Researcher: The target is a DUF2442 domain-containing protein from Bacteroidota: MEIEVKKVWFADDHIFIQTVSGEERSHPLKWFPKLLNASIDERESYELSPFGIHWEKLDEDLSFEGFFS

The starting nanobody, numbered sequentially, is: EVQLVESGGGLVQPGGSLRLSCAASGFDVSAQVMSWVRQAPGKGLEWIGRIWFVGSTKYNPSLQSLVTISRDNSKNTLYLQMNSLRAEDTATYYCARRENGPGDTLYWGQGTTVTVSS

Co-folded model of the target and the binder:
Amino acid sequence: MEIEVKKVWFADDHIFIQTVSGEERSHPLKWFPKLLNASIDERESYELSPFGIHWEKLDEDLSFEGFFS
Amino acid sequence: EVQLVESGGGLVQPGGSLRLSCAASGFDVSAQVMSWVRQAPGKGLEWIGRIWFVGSTKYNPSLQSLVTISRDNSKNTLYLQMNSLRAEDTATYYCARRENGPGDTLYWGQGTTVTVSS
């Protein structure tokens, strides 16, 4: 099944994704100190690809597949 | 089942070049953040570099001029090109998949050994 992500946001010390089918998954920000300790502007300055999220300035990456494993 | 198999290691003379391969199965390398690391005898792990989704790369600054990471998505294979090899480059070289998880979690291959000696 192809994972097509519609939305990415931060809430409750987690990073969330929502698929176009409406599924939601999250990871605790405590897993990613670079995101945890970043400003709101830094957290929201990411690049999306079909496969994941890349924060160039923070040097952090999350795969969409990893939210479902 | 996820598997990473490194190959291409061996004995090479100082100043030589070598290309290592990492054949992946159970996932697409183009959909993951992939890394090369190495471990010299009696030393800790040393990060070499990574390649992510859109093909851009980042390297350990101390190795940047000596190495190039690439991939062939049609063969689901990751490559490490190494040039101007020295005795200190003698190590076991691993490819790894970055996992979403604490502490920069990595799924590892078995490694391929490179020996640089006259």
């Amino acid at each position: 099944m192809e994972i097509e992500v519609k939305k990415v946001w931060f809430a409750d010390d987690h990073i969330f994704i929502q698929t176009v089918s409406g599924e939601e998954r999250s990871h605790p920000l405590k897993w990613f100190p670079k995101l945890l300790n970043a400003s709101i502007d830094e957290r929201e300055s990411y690049e999306l690809s079909p496969f994941g999220i890349h924060w160039e300035k923070l040097d952090e990456d999350l795969s969409f597949e990893g939210f479902f494993s | 089942e996820v598997q990473l198999v490194e190959s291409g290691g061996g004995l090479v003379q100082p100043g030589g070049s070598l290309r290592l391969s990492c054949a992946a199965s159970g996932f697409d390398v183009s959909a993951q953040v992939m890394s090369w690391v190495r471990q010299a005898p009696g030393k800790g792990l040393e990060w070499i570099g990574r390649i992510w989704f859109v093909g851009s790369t980042k390297y350990n600054p101390s190795l940047q001029s000596l190495v190039t990471i690439s991939r062939d998505n049609s063969k689901n294979t990751l490559y490490l090109q190494m040039n101007s090899l020295r005795a200190e480059d003698t190590a076991t070289y691993y490819c790894a998949r970055r996992e979403n998880g604490p502490g920069d979690t990595l799924y590892w291959g078995q490694g391929t050994t490179v020996t640089v000696s006259s």

Modeller: All structures and binding effects here are computed estimates, untested by experiment.

Researcher: If we make D28R in the binder's CDR1, do we lose affinity?

Modeller: No, predicted affinity stays about level. Asp28 has no steady partner, and Arg28 only grazes the target's Phe51, so the reversed charge forms no salt bridge. The starting design remains our reference, the best so far and the base for each new change.

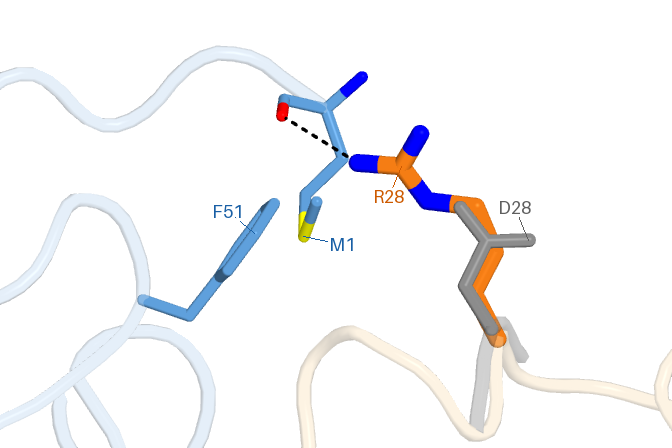
D28R is shown with target Met1 and Phe51, the old side chain in gray, the new in orange and target residues in blue. Here and below, any dashes link polar atoms that lie close in one sampled model; the text follows the consensus of the predictions, so the two can differ.

Researcher: Is R98K, in CDR3, bad news for binding?

Modeller: No, the prediction is good news. Arg98 forms salt bridges with target Glu60 and Asp61. Lys98 keeps the Glu60 bridge, lies against Asp61 and hydrogen-bonds to its backbone. Binder Gly103 also gains a backbone hydrogen bond with target Trp31, though binder Lys58 eases away from target Asp59. The slimmer cation may fit this acidic strand better. This variant becomes the reference.

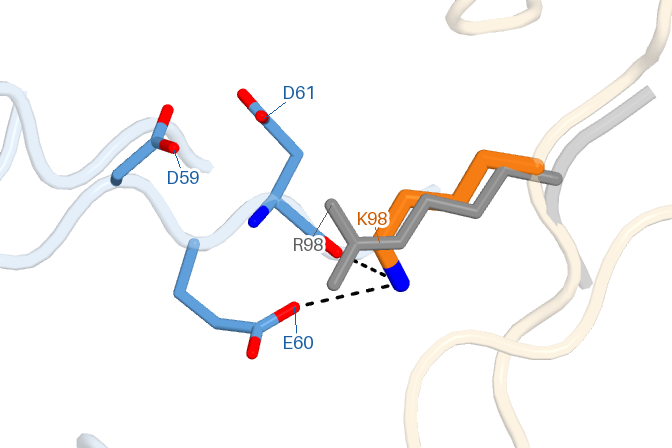
R98K is shown with target Asp59, Glu60 and Asp61.

Researcher: What would you anticipate from W52N in CDR2?

Modeller: Essentially no change in predicted binding. Trp52 rests against target His54, whereas Asn52 hydrogen-bonds to His54 and Asp61, and binder Phe53 gains contact with target Ile53, Asp61 and Leu62. These gains may just offset losing the large ring. The reference keeps Trp52.

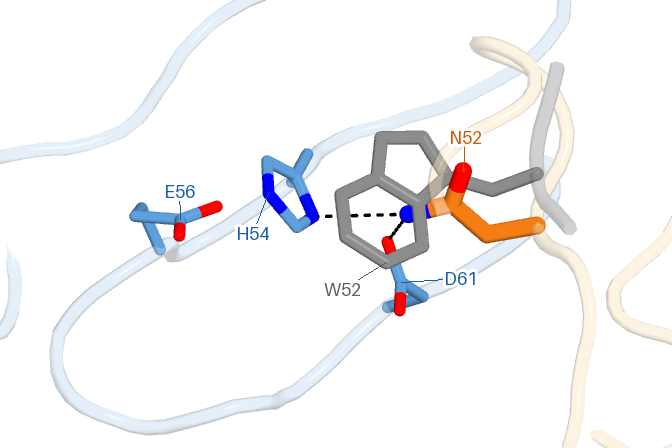
W52N is shown with target His54, Glu56 and Asp61.

Researcher: Would A31V/N100S/G101D make the binder better?

Modeller: Probably not; it looks far worse in the prediction. In the reference, CDR1's Ala31 touches target Phe51, and CDR3's Gly101 skims target Trp31 and Phe32. Binder Asn100 hydrogen-bonds to target His27 and the Ser63 backbone. The variant cannot be placed reliably on the target, so its contacts are unknown, and this round alone cannot divide the blame.

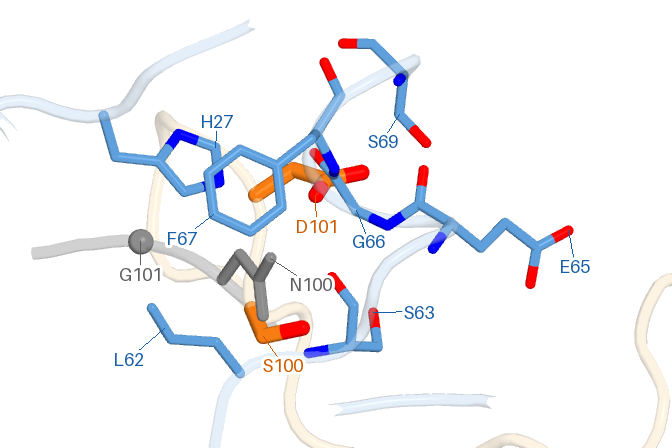
N100S and G101D are laid onto the reference's pose, near target His27, Ser63, Gly66 and Phe67.

Researcher: True or false: N100S alone would boost affinity.

Modeller: False; predicted affinity drops sharply, again without a trustworthy bound structure. Besides hydrogen-bonding, Asn100 nestles against target His27, Leu62 and Gly66. Serine is also polar, but is probably too short to span that site. This change is enough to cause a collapse like the previous round's, though that doesn't clear its companions there.

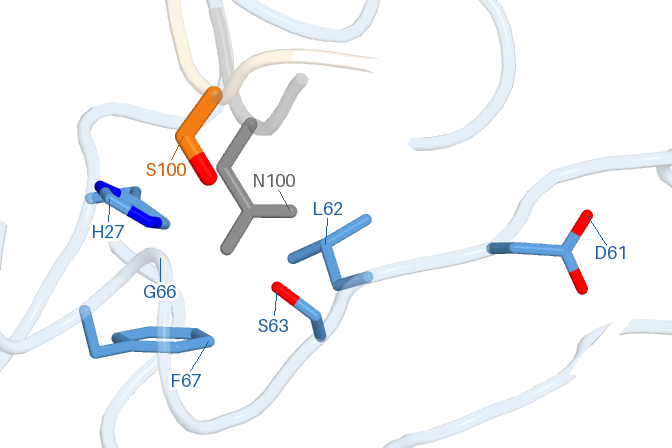
N100S is shown with target His27, Leu62, Ser63 and Gly66.

Researcher: If D28R/S30K/N100H were made, would binding suffer?

Modeller: No, binding is predicted to improve. In CDR1, Arg28 now forms salt bridges with target Glu2 and Glu65, and Lys30 lies against target Phe51, which serine only brushed. His100 keeps asparagine's contacts, adds target Phe32, Ser63 and Phe67 to its packing, and hydrogen-bonds to the Gly66 backbone.

Elsewhere, binder Arg50 gains a bridge to target Asp61 and binder Lys58 settles against target Asp59, while the backbone hydrogen bonds gained with R98K disappear. No single change can take the credit, and all three enter the reference.

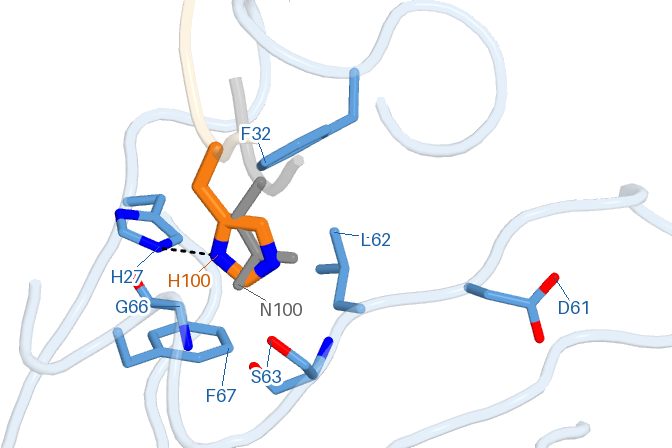
N100H is shown with target His27, Phe32, Ser63, Gly66 and Phe67.

Researcher: If we make H100L, do we lose affinity?

Modeller: Yes, predicted affinity falls steeply, and no dependable binding arrangement emerges. Leucine could suit the nearby hydrophobic residues, but its side chain cannot replace histidine's hydrogen bonds to target His27 and the Ser63 and Gly66 backbone. Those polar groups probably need a partner.

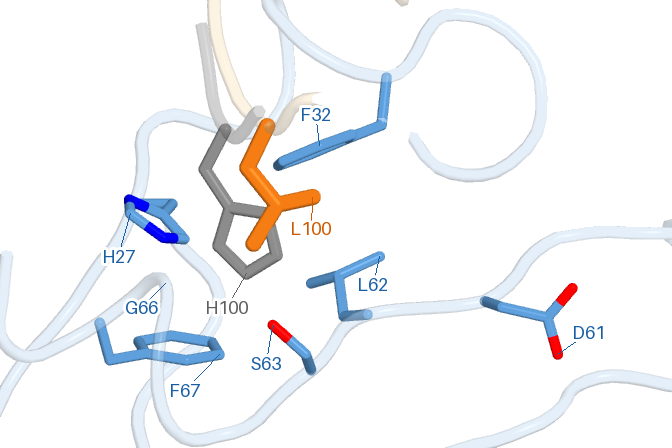
H100L is shown with target His27, Phe32, Leu62 and Phe67.

Researcher: Is V33E, in CDR1, bad news for binding?

Modeller: Yes, modelled binding is weaker. Val33 sits against target Asp61, and glutamate keeps that contact while putting negative charge beside negative charge. Binder His100 also loses touch with target Phe32. Repulsion plausibly outweighs the contacts gained by binder Phe53 and Lys98, and valine stays.

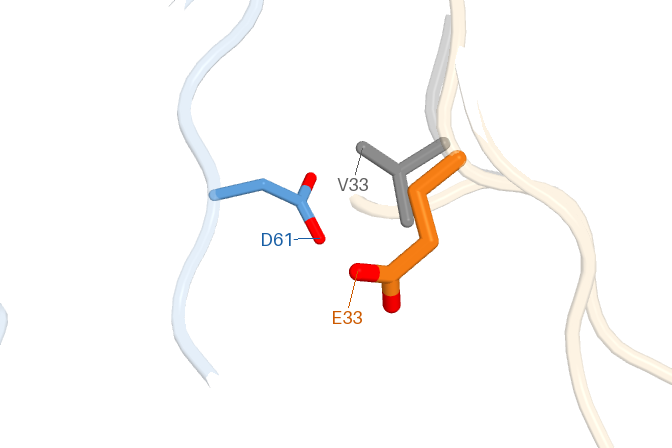
V33E is shown with target Asp61.

Researcher: What outcome would you anticipate from W52H?

Modeller: A decline in predicted binding. Like tryptophan, histidine touches and hydrogen-bonds to target His54 and Asp61. Binder Phe53 gains contact with target Ser49 and Leu62, while binder Arg50 loses its bridge to Asp61. The contacts don't clearly explain the decline, and the reference stands.

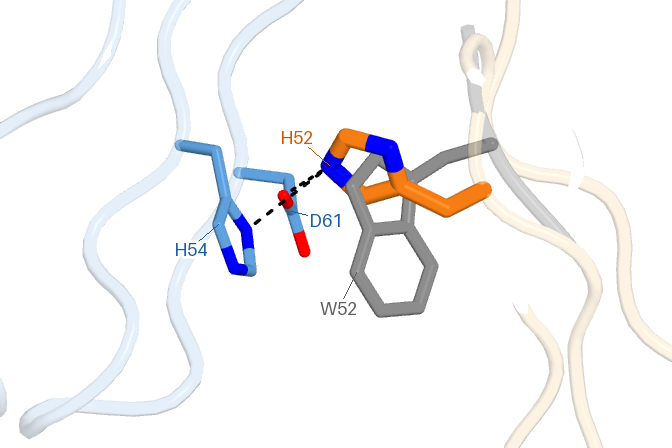
W52H is shown with target His54 and Asp61.

Researcher: Would going back with H100N make the binder better?

Modeller: Probably not; predicted binding looks unchanged. Asparagine covers less of the site but keeps the hydrogen bonds to target His27 and the Ser63 backbone. Binder Arg50 and Lys58 lose bridges to target Asp61 and Asp59 respectively, while binder Lys98 regains its backbone bond. The shared hydrogen bonds seem to matter more than ring size, which suggests the CDR1 changes contributed to the earlier gain. His100 stays.

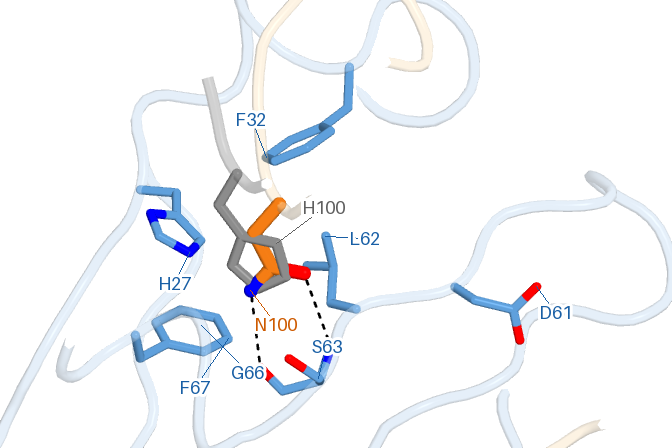
H100N is shown with target His27, Phe32, Ser63 and Gly66.

Researcher: True or false: H100W would boost affinity.

Modeller: False; computed affinity goes far down, and the model finds no convincing placement. Tryptophan can donate a hydrogen bond, but its double ring is probably too bulky to sit where histidine does, between target His27, Leu62 and Gly66.

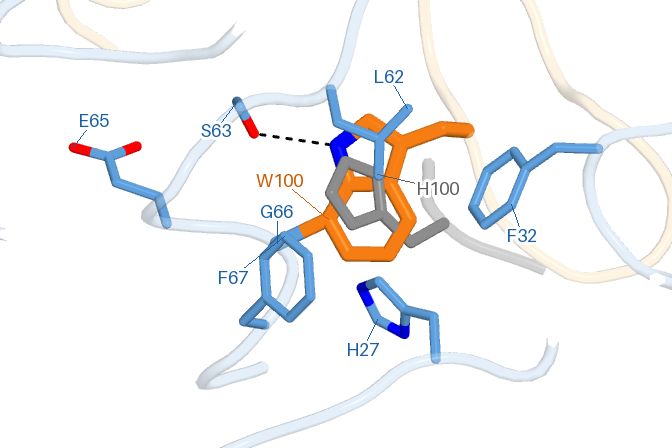
H100W is shown with target His27, Phe32, Leu62 and Gly66.

Researcher: If W52N were made on the current reference, would binding suffer?

Modeller: No, predicted binding improves greatly, making this the new reference. Asn52 keeps tryptophan's hydrogen bonds to target His54 and Asp61 while giving up the packing against His54. Binder Phe53 gains target Leu62, and binder Arg50 loses its Asp61 bridge. Both shifts also accompany W52H, so they don't explain the gain.

The same change was neutral before D28R/S30K/N100H came in, so a substitution's value can depend on the rest of the binder.

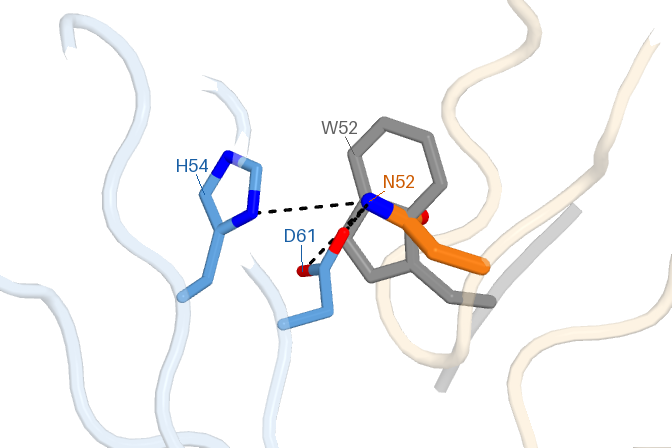
W52N is shown with target His54 and Asp61.

Researcher: If we make G101I in CDR3, do we lose affinity?

Modeller: Yes, a large loss is predicted. Gly101 only brushes target Trp31, and the isoleucine variant has no reliable bound structure to inspect. Glycine takes little room and allows unusual backbone angles, so a branched side chain may crowd or distort the loop carrying binder His100.

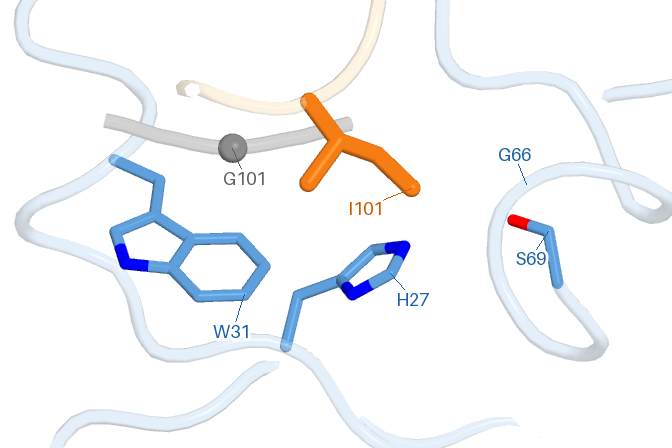
G101I is shown with target His27, Trp31, Gly66 and Ser69.

Researcher: Is F53N, in CDR2, bad news for binding?

Modeller: Yes, very bad news in the prediction. Phe53 spreads across target Phe51, Gly52, Ile53, Asp61, Leu62 and Ser63. Asparagine retains only the Gly52 packing and adds a hydrogen bond to the Leu62 backbone. That bond apparently cannot replace the surface buried by an aromatic ring.

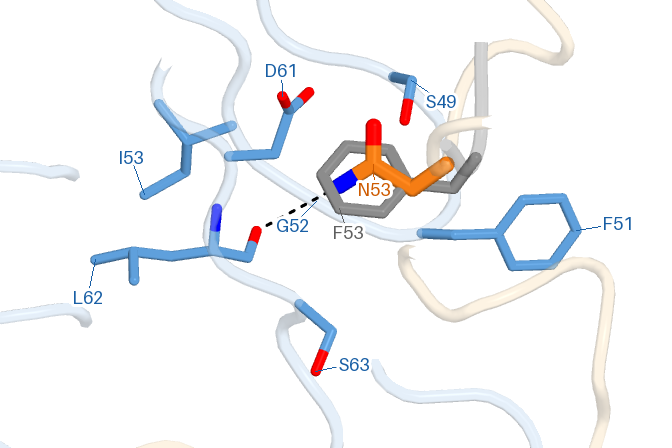
F53N is shown with target Phe51, Gly52, Ile53 and Leu62.

Researcher: What would you anticipate from R28Y?

Modeller: A decline in modelled binding. Arg28 pairs with target Glu2 and Glu65, whereas uncharged tyrosine finds no lasting partner. Binder Gln32 also loses its hydrogen bond to target Ser63. Arginine seems useful once those bridges form, although it made little difference in the first round, where they were absent.

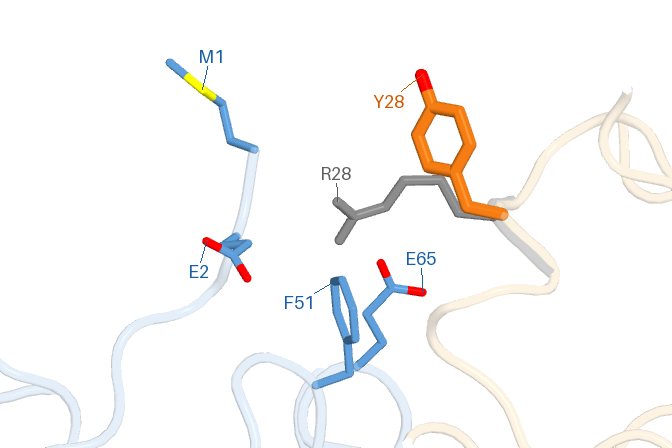
R28Y is shown with target Met1, Glu2, Phe51 and Glu65.

Researcher: Would N52D make the binder better?

Modeller: Probably not; the prediction looks far worse. Aspartate is nearly the same shape and still hydrogen-bonds to target His54, but it cannot donate asparagine's bond to target Asp61 and probably repels that residue. Binder Gln32 also loses its bond to target Ser63, and binder His100 its contact with target Phe32. As with V33E, an acid beside Asp61 fares poorly.

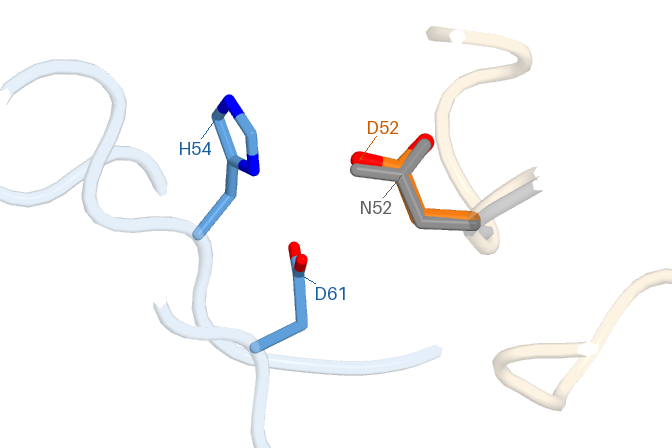
N52D is shown with target His54 and Asp61.

Researcher: True or false: A31S, in CDR1, would boost affinity.

Modeller: False; predicted affinity goes down. Serine preserves alanine's contact with target Phe51 and even adds a hydrogen bond to target Glu65, so the contacts don't account for the loss. Perhaps stripping water from a hydroxyl beside the aromatic ring costs more than the bond returns.

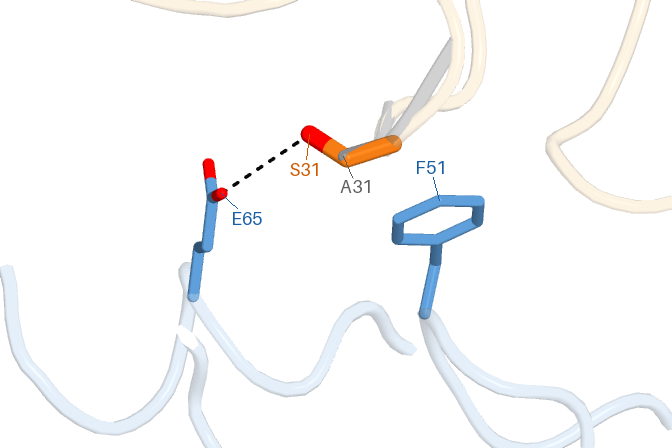
A31S is shown with target Phe51 and Glu65.

Researcher: If R28K/G101S/G103A were made, would binding suffer?

Modeller: Yes, it is expected to suffer badly. Lys28 keeps the positive charge but loses arginine's bridges to target Glu2 and Glu65. In CDR3, Ser101 grazes target Trp31 as glycine did, while Ala103 loses Gly103's faint contact with it. The lost bridges, a less accommodating loop or both could be responsible; this round cannot separate them.

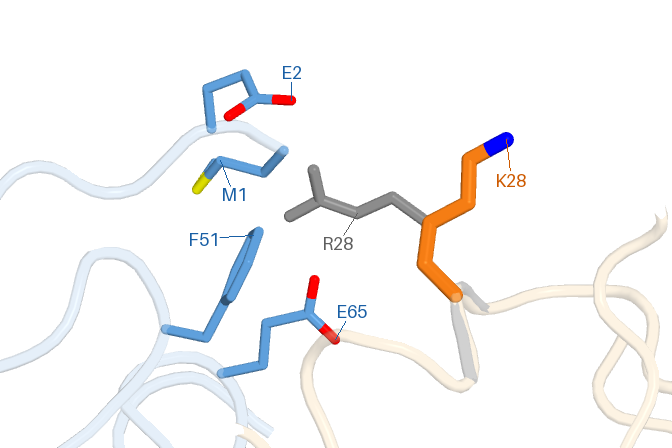
R28K is shown with target Met1, Glu2, Phe51 and Glu65.

Researcher: If we make H100F, do we lose affinity?

Modeller: Yes, predicted affinity falls a long way. Phenylalanine lies against the same target residues as histidine, but the hydrogen bonds to His27 and the Ser63 and Gly66 backbone are gone. With the packing preserved, this is the clearest sign that the site depends on polar interactions.

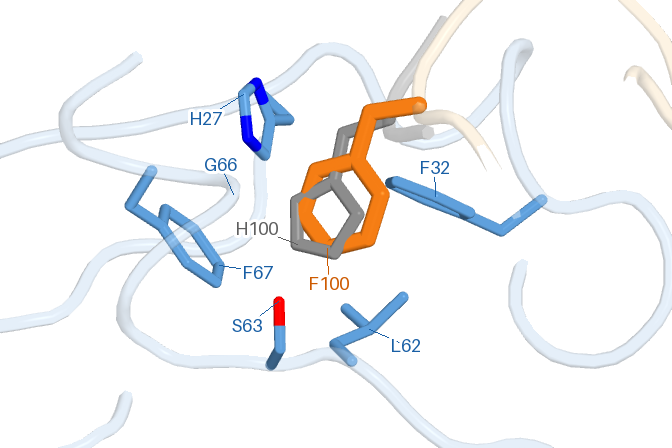
H100F is shown with target His27, Phe32, Ser63, Gly66 and Phe67.

Researcher: Which design comes out best overall?

Modeller: The reference carrying D28R/S30K/W52N/R98K/N100H. It is predicted to bind far better than the start, with a confidently modelled interface. Its sequence is: EVQLVESGGGLVQPGGSLRLSCAASGFRVKAQVMSWVRQAPGKGLEWIGRINFVGSTKYNPSLQSLVTISRDNSKNTLYLQMNSLRAEDTATYYCARKEHGPGDTLYWGQGTTVTVSS

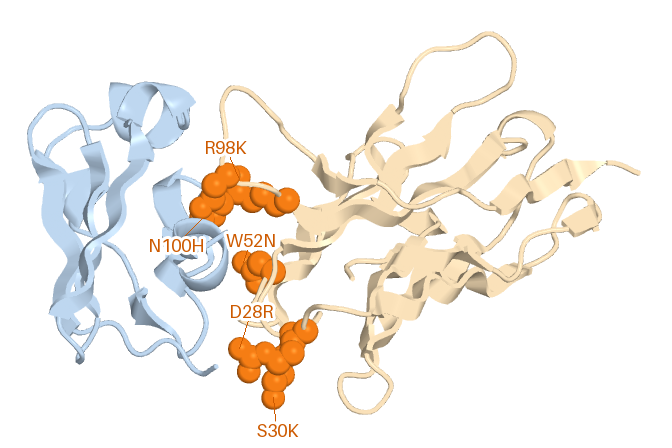
The whole complex is shown with the target in pale blue, the binder in pale orange and side chains that differ from the start as orange spheres.

Researcher: What does this target want from a binder?

Modeller: The predictions favor histidine or asparagine at binder position 100, able to hydrogen-bond to target His27 and the Ser63 backbone, and an aromatic ring at 53 to cover the patch around target Phe51 and Leu62. At 52 they favor neutral asparagine, bonding to target His54 and Asp61, though its advantage depends on the accompanying changes.

Around that core, they favor positive side chains facing the target's acids: Arg28 toward Glu2 and Glu65, and Lys98 toward Glu60. Binder Arg50 and Lys58 pair with target Asp59, though neither is varied here. Binder Lys30 and Ala31 rest against target Phe51, with alanine preferred to serine at 31.

They disfavor acids at binder positions 33 and 52, beside target Asp61, and bulk in place of binder Gly101. At 100, they disfavor side chains that are too short, too large or unable to hydrogen-bond.